Researcher: The target is an HPt domain-containing protein from Gammaproteobacteria: MYDIPVDLDLGMLQGLKDLLGEKFVELVKTYNSDSMRRIELMRDALQVSDFDTIKHEAHGLKGSSRNVGANSLAALCGDMEIKGKEQDTANMEQLFSAIEQQFAAISAQLRKLIA

The starting antibody Fv, numbered sequentially along each chain, is: VH: QVQLQQSGPGLVKPSGTLSLTCAVSGASISSPYIWSWVRQSPGRGLEWIGGINTKGITRYSPSLKSRVTMSVDQPKNQFSLHLTSVTAADTAVYYCARRERYTIYWGQGTLVTVSS VL: DIQLTQSPSSLSVSVGDRVTITCRASQAIYYSLAWYQQKPGKAPKLLLYARRNLQSGVPSRFSGSGSGTDFTLTISSLQPEDFATYYCQHHFFASFFGGGTKVEIK

Here is the predicted structure of the unmutated complex.
């Protein structure tokens, strides 16, 4: 259902690397740490049905994921944002698990690009 | 190291209110964790009562929802449980708890007996 | 709300036996299914989380399996320290425990 292929735009990332030079490493590290923090906030919010926090953090992760070319993760975060806005709990556990798995895969690829 | 220290009366009269407090040390209650109460009795095993986050948003077990309230006291670094209209069925060991991802920090447990 | 039904409620077994405990959920669980071990007078101890991941320090004779509504805890060869009560737990929107399975010496 939410088991979609990872879609990381390597062309966009190469363009960012060319533009930012050494600051590209900072972009990746900041993206990874901020994304992990947002995922943790969503996990805790789900346990008490804090839908405003779910919506807010999913929205933020959607935007930052688009900015690094993580299109598949951004799409899943868009779905989670809508569920938060509408207070729709259907398949939220499955969607959240997909978000975590996508981030782990994308984070690993991004770390290789700055090694 | 996170430690949870429980306090409150161990004896409550029928139709009364059970009130317990959990003091947190080694971590801030304002951390983005879920602060929980769980109870255990011979007839019911482990039973989750409810959870509360730092914003005061609560979720309660459906079977207890009409009788339970929880609160957070950020200045005292504590969270509390109130269960009203108790009966003998509410006699149990009550635990406060914090979930940190997959690690649970448990309080020491408080036996609360509902008896005349 | 998800209800968890454990079976059996108790087992009489011998050291070395393969032990299987089941947990059935009233709705599908995709991720947040945990297993706990509890000995008398002690708080529960986490064994497995997220369906099948072993908690640090838990022996490899413990394993978890299943998906959807049906989940299993397996102890491949029971040891003397494994006589205890075992609980499944779903932990996503709220926390719900199964009724427990007492594993006793035969």
């Amino acid at each position: 259902m939410y088991d979609i292929p990872v879609d990381l735009d390597l062309g966009m990332l190469q363009g960012l690397k060319d533009l930012l030079g050494e600051k590209f490493v900072e972009l990746v590290k900041t993206y990874n740490s901020d994304s992990m923090r947002r995922i943790e906030l969503m996990r805790d919010a789900l346990q008490v049905s804090d839908f405003d926090t779910i919506k807010h953090e999913a929205h933020g992760l959607k935007g930052s994921s688009r900015n690094v070319g993580a299109n598949s993760l951004a799409a899943l975060c868009g779905d989670m944002e809508i569920k938060g806005k509408e207070q729709d709990t259907a398949n939220m556990e499955q969607l959240f698990s997909a978000i975590e798995q996508q981030f782990a895969a994308i984070s690993a690829q991004l770390r290789k690009l700055i090694a | 190291q996170v430690q949870l220290q429980q306090s409150g009366p161990g004896l409550v009269k029928p139709s009364g209110t059970l009130s317990l407090t959990c003091a947190v040390s080694g971590a801030s209650i304002s951390s983005p964790y879920i602060w929980s109460w769980v109870r255990q009795s011979p007839g019911r095993g482990l039973e989750w009562i409810g959870g509360i986050n730092t914003k005061g948003i609560t979720r309660y077990s459906p079977s207890l929802k009409s009788r339970v309230t929880m609160s957070v006291d950020q200045p005292k670094n504590q969270f509390s449980l109130h269960l009203t209209s108790v009966t003998a069925a509410d006699t149990a060991v009550y635990y406060c708890a914090r979930r940190e991802r997959y690690t649970i920090y448990w309080g020491q447990g408080t036996l609360v007996t509902v008896s005349s | 709300d998800i209800q968890l039904t454990q079976s059996p409620s108790s087992l009489s077994v011998s050291v070395g036996d393969r032990v299987t405990i089941t947990c059935r959920a009233s709705q599908a669980i995709y991720y947040s299914l945990a297993w706990y071990q509890q000995k008398p007078g002690k708080a529960p101890k986490l064994l497995l989380y997220a369906r099948r991941n072993l908690q640090s320090g838990v022996p490899s004779r413990f394993s978890g399996s299943g998906s959807g509504t049906d989940f299993t805890l397996t102890i491949s060869s029971l040891q003397p320290e494994d006589f205890a009560t075992y609980y499944c737990q779903h932990h996503f929107f709220a926390s719900f425990f199964g009724g427990g399975t007492k594993v006793e010496i035969k």

Where does it sit?

Modeller: On a mostly helical surface. The heavy chain covers target E40 to T53, including acidic D44 and D50, while light-chain aromatics meet L46 and T89 to E100. All structures and binding outcomes here are computed, not measured.

Researcher: The first round is light-chain H91->N, where histidine grazes target Q47. What would you expect?

Modeller: Expect much stronger binding; this becomes the incumbent. Asparagine also only grazes Q47, but heavy-chain R99 gains a salt bridge to target D44. The smaller residue may help indirectly, letting neighbouring loops settle.

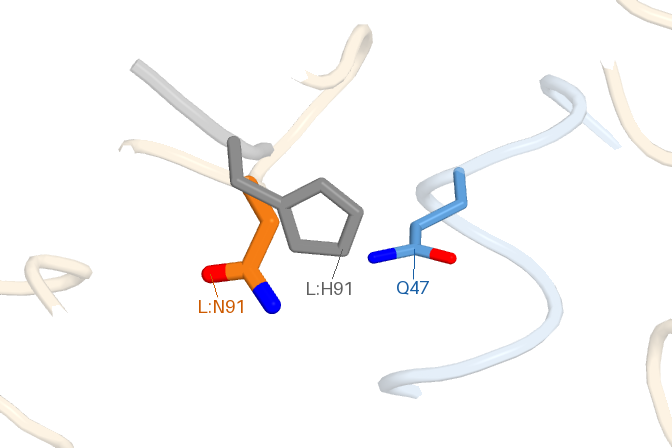
Light-chain H91->N beside Q47, with the old side chain gray, the new orange and target residues blue. Here and below, any dashes link polar atoms that lie close in one sampled model; a bond that most other predictions lack is treated as absent in the text.

Researcher: Next come heavy-chain I34->L and Y102->E with light-chain Y30->F and A94->G. I34 packs against target D44 and V48, Y102 brushes R43, Y30 covers E93, Q94 and S97, and A94 has no steady contact. Good idea or bad?

Modeller: Good: predicted affinity rises, and all four carry forward. L34, F30 and G94 add backbone hydrogen bonds to target D44, E93/S97 and Q47 respectively, while E102 sits free. Those bonds may help, though no mutation is isolated.

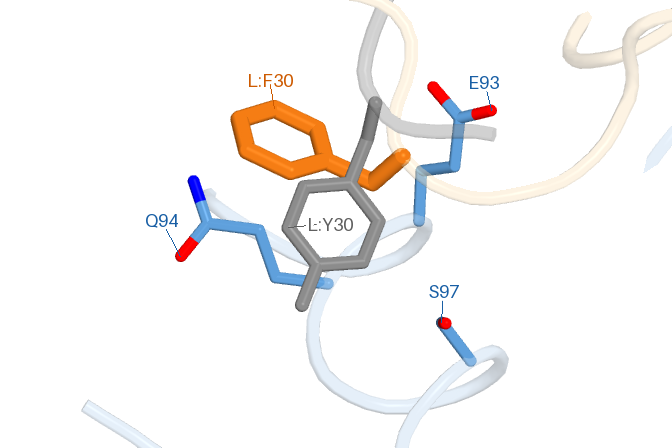
Light-chain Y30->F with target E93, Q94 and S97.

Researcher: For light-chain G94->E, at that backbone bond to target Q47, what is the direction of any change?

Modeller: Downward: modelled binding deteriorates. Glutamate barely reaches Q47 and the bond disappears. This turn probably needs a small residue.

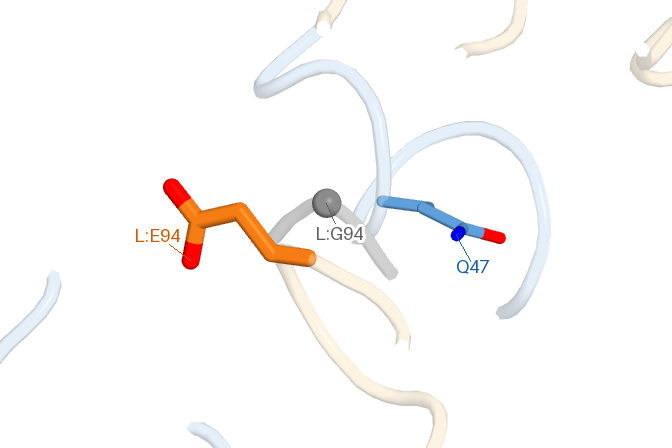
Light-chain G94->E beside target Q47.

Researcher: Which way does affinity move with heavy-chain L34->M and light-chain R51->Y and F93->H? L34 contacts target D44, Q47 and V48, R51 skims S97 and Q101, and F93 rests on L46, T89 and M92.

Modeller: Down, in the prediction. Methionine keeps leucine's contacts, Y51 has no steady partner, and H93 only grazes phenylalanine's patch. Lost hydrophobic packing is a plausible cause.

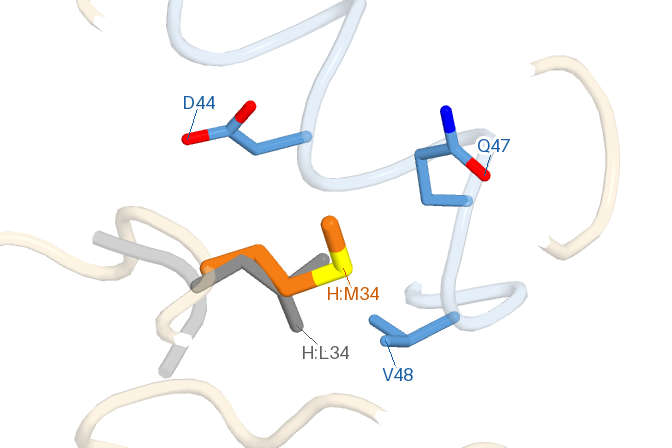
Heavy-chain L34->M with target D44, Q47 and V48.

Researcher: What do you expect from heavy-chain L34->K, N53->D and I57->E? Besides L34's contacts, N53 hydrogen-bonds to target D50, and I57 lies against V48 and D50.

Modeller: Expect far weaker binding. No reliable pose emerges, so contacts cannot explain it, but two new carboxylates near D50 could be repelled.

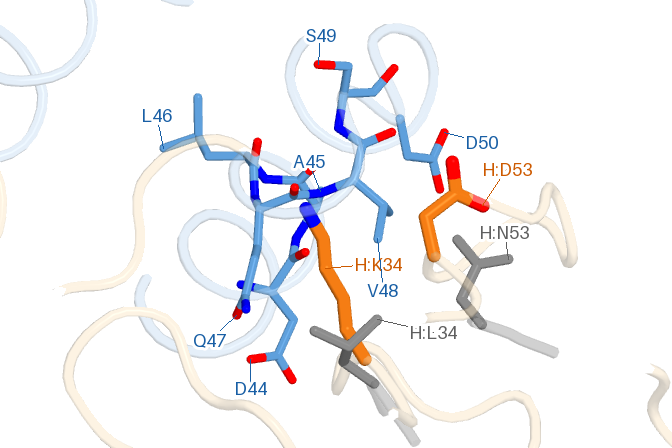
Heavy-chain L34->K and N53->D, overlaid on the incumbent's pose near target D44 to D50.

Researcher: Is heavy-chain R101->L with light-chain I29->Y and Y31->K a good idea? R101 contacts target E40, I29 brushes E93, and Y31 spans E93, F96, S97 and E100.

Modeller: No, predicted binding drops. L101 still meets E40 and adds M36, Y29 grazes Q94, and K31 pairs with target D3 instead. Light-chain positions 30 to 32 lose their backbone bonds to E93, suggesting a displaced loop.

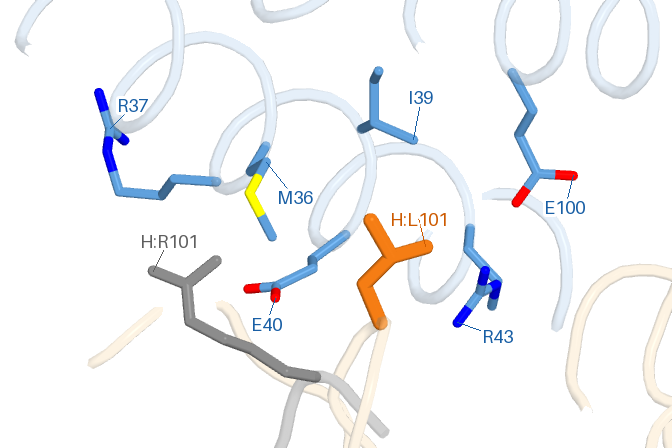
Heavy-chain R101->L near target M36, E40 and R43.

Researcher: Give me the direction for heavy-chain S31->V, I57->S and E102->Y. Only I57 has steady contacts, with target V48 and D50.

Modeller: Upward: modelled binding improves, making a new incumbent. S57 keeps those contacts, while V31 and Y102 skim target L41 and E100. Heavy-chain K55 and R99 gain salt bridges to D52 and D44. Removing a glutamate may suit this acidic surface, but credit cannot be divided.

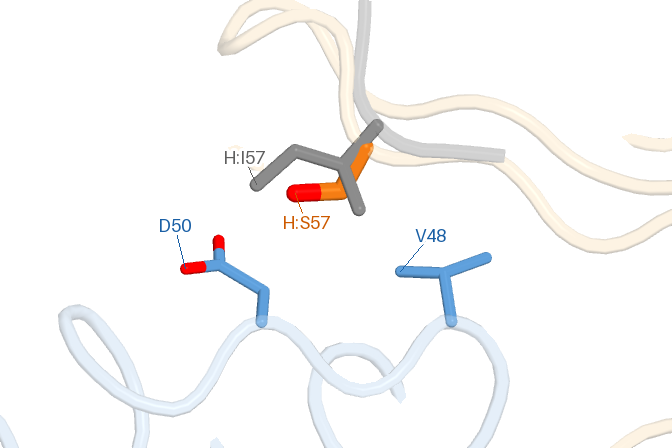
Heavy-chain I57->S with target V48 and D50.

Researcher: Where does affinity go with heavy-chain L34->W, R59->F and R99->Q, plus light-chain F30->R? L34 and R99 hold target D44, R59 hydrogen-bonds to Q47 and S49, and F30 covers E93, Q94 and S97.

Modeller: Sharply down, by prediction, with no trustworthy pose. Losing both arginines' polar contacts could matter, as could tryptophan's bulk.

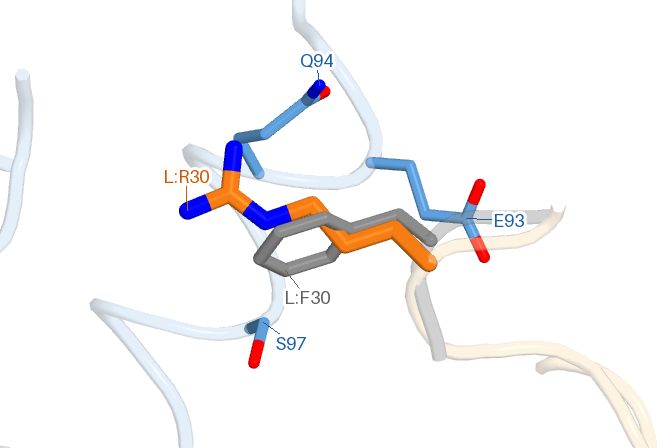
Light-chain F30->R, overlaid on the incumbent's pose by target E93, Q94 and S97.

Researcher: And heavy-chain R59->I alone? Besides those hydrogen bonds, arginine leans on target V48.

Modeller: Expect much weaker binding. Isoleucine packs against Q47 and V48 but cannot make those bonds, and heavy-chain R98 and R99 lose their bridges to D44. R59 apparently helps position the whole chain.

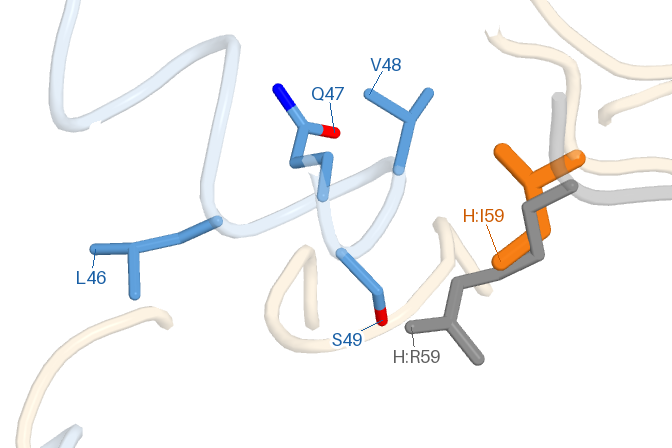
Heavy-chain R59->I beside target Q47, V48 and S49.

Researcher: Good or bad: heavy-chain R98->L, R99->N and R101->Q with light-chain I29->L? R98 and R99 bridge to target D44, R101 lies on M36 and E40, and I29 grazes E93.

Modeller: Bad; predicted binding falls steeply. Neither leucine makes steady contact, N99 brushes E40 and D44, and Q101 has a backbone bond to E40. Stripping positive charge opposite these acids probably costs most.

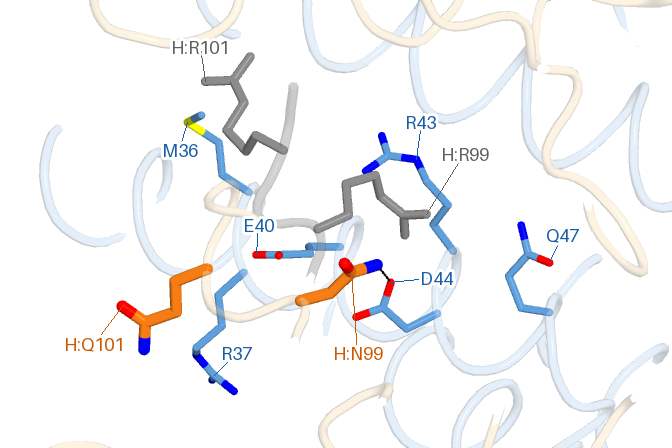
Heavy-chain R99->N and R101->Q near target M36, E40 and D44.

Researcher: What direction for heavy-chain N53->I and R98->H with light-chain Y31->V and S95->L? N53 bonds to target D50, R98 to D44, and Y31 to E93 and E100, while S95 skims Q47.

Modeller: Steeply downward in the model, without a dependable pose. D50 and D44 would each lose a polar partner, though the cause remains uncertain.

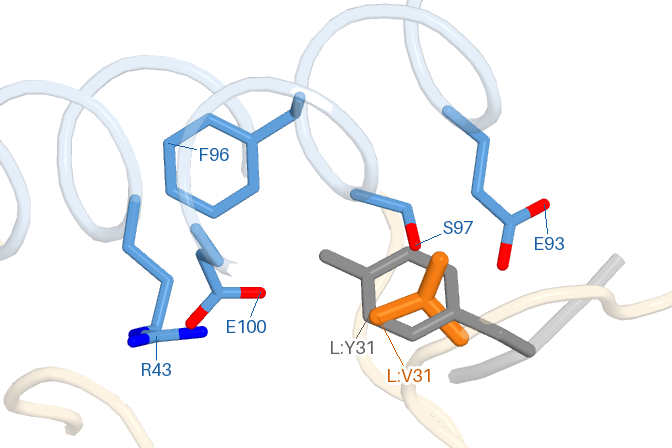
Light-chain Y31->V, overlaid on the incumbent's pose near target E93, S97 and E100.

Researcher: Which way for heavy-chain G51->V, where glycine hardly touches target V48?

Modeller: Predicted affinity moves far down. Valine also hardly touches V48, but heavy-chain N53 loses its bond to D50, and K55 its bridge to D52. The branched side chain probably distorts their loop.

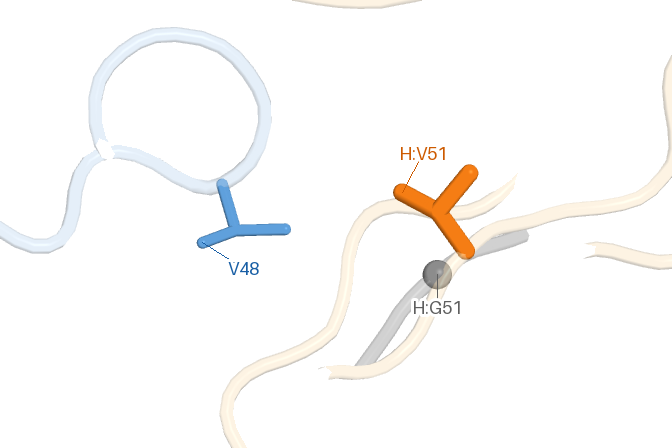
Heavy-chain G51->V beside target V48.

Researcher: What would you expect of heavy-chain L34->I and T58->R with light-chain Y31->W? L34 contacts target D44 and Q47, T58 brushes V48, and Y31 spans E93, S97 and E100.

Modeller: Expect far weaker binding. I34 trades Q47 for V48, R58 still brushes V48, and W31 keeps tyrosine's hydrogen bonds. Light-chain S32 and N91 lose bonds to E93 and Q47, but these modest shifts hardly explain such a drop.

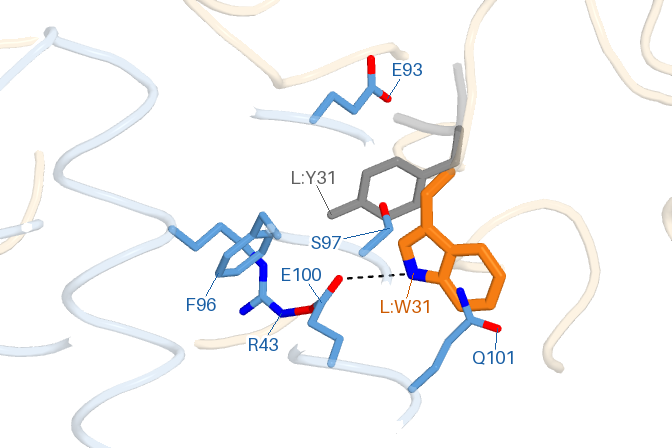
Light-chain Y31->W with target E93, S97, E100 and Q101.

Researcher: Are heavy-chain P32->M, L34->Y and N53->D a good idea? The old residues meet target L41, D44/Q47 and D50 respectively.

Modeller: No, predicted binding drops heavily, and the pose is unresolved. Crowding at 34 or an aspartate facing D50 could be responsible; neither is isolated.

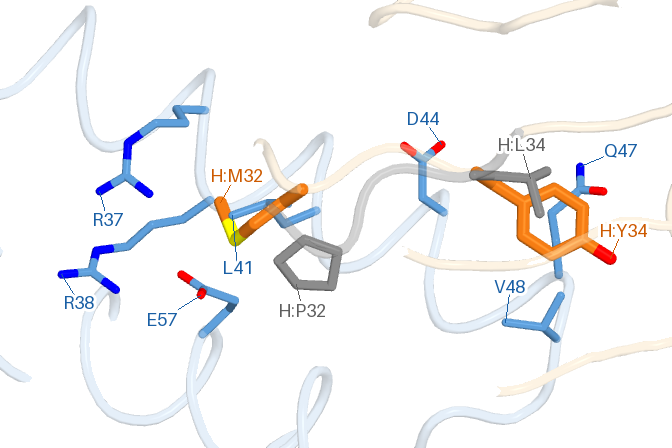
Heavy-chain P32->M and L34->Y, overlaid on the incumbent's pose near target L41, D44 and Q47.

Researcher: What direction for heavy-chain I52->F with light-chain F30->W, F92->V and F93->V? I52 grazes target V48, F30 covers E93, Q94 and S97, and F92 and F93 share L46 and M92.

Modeller: Strongly downward in the model. F52 still grazes V48, W30 retains only Q94, and both valines lose L46 and M92. They are probably too short to cover that hydrophobic patch.

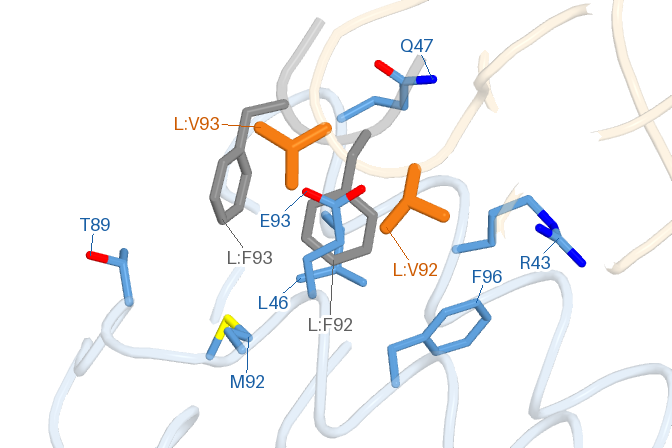
Light-chain F92->V and F93->V near target L46, M92 and F96.

Researcher: Where does affinity move with heavy-chain Y102->E and light-chain Y31->A, S32->G and S95->A? Y102 skims target E100, Y31 bonds to E93 and E100, S32 to E93, and S95 brushes Q47.

Modeller: Nowhere much; predicted binding holds, and the incumbent stays. E102 sits free, A95 still brushes Q47, and heavy-chain R99 loses its D44 bridge. A31 and G32 retain backbone bonds to E93, suggesting their backbone matters more than their side chains.

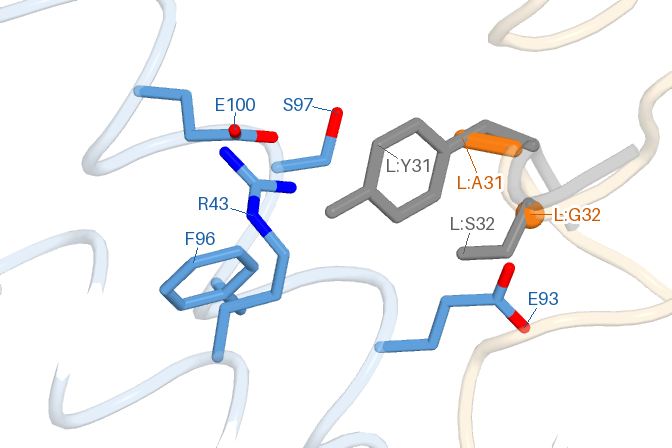
Light-chain Y31->A and S32->G near target E93, S97 and E100.

Researcher: Which design comes out best?

Modeller: The round seven design, confidently modelled and predicted to bind far better than the start. It carries heavy-chain S31->V, I34->L and I57->S, and light-chain Y30->F, H91->N and A94->G: VH: QVQLQQSGPGLVKPSGTLSLTCAVSGASISVPYLWSWVRQSPGRGLEWIGGINTKGSTRYSPSLKSRVTMSVDQPKNQFSLHLTSVTAADTAVYYCARRERYTIYWGQGTLVTVSS VL: DIQLTQSPSSLSVSVGDRVTITCRASQAIFYSLAWYQQKPGKAPKLLLYARRNLQSGVPSRFSGSGSGTDFTLTISSLQPEDFATYYCQHNFFGSFFGGGTKVEIK

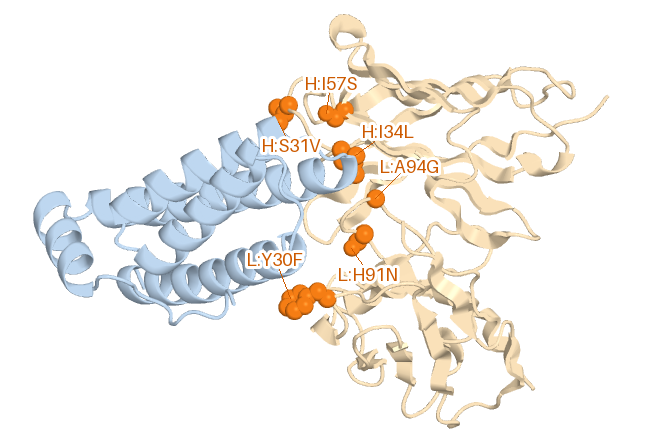
The final complex, target pale blue and binder pale orange, with side chains that differ from the start as orange spheres.

Researcher: So what does this target want?

Modeller: The predictions favor heavy-chain R59 bonding to target Q47 and S49, and glycines at heavy-chain 51 and light-chain 94. Those rest on single mutations, as does asparagine over histidine at light-chain 91.

Less directly, they favor heavy-chain arginines around target E40 and D44, N53 and K55 facing D50 and D52, and leucine at 34. On the light chain, they favor phenylalanines at 92 and 93 over target L46 and M92, and backbone bonds from 30 to 32 onto E93. Avoid acids facing D50, bulk at those glycines or heavy-chain 34, and shrinking the paired phenylalanines.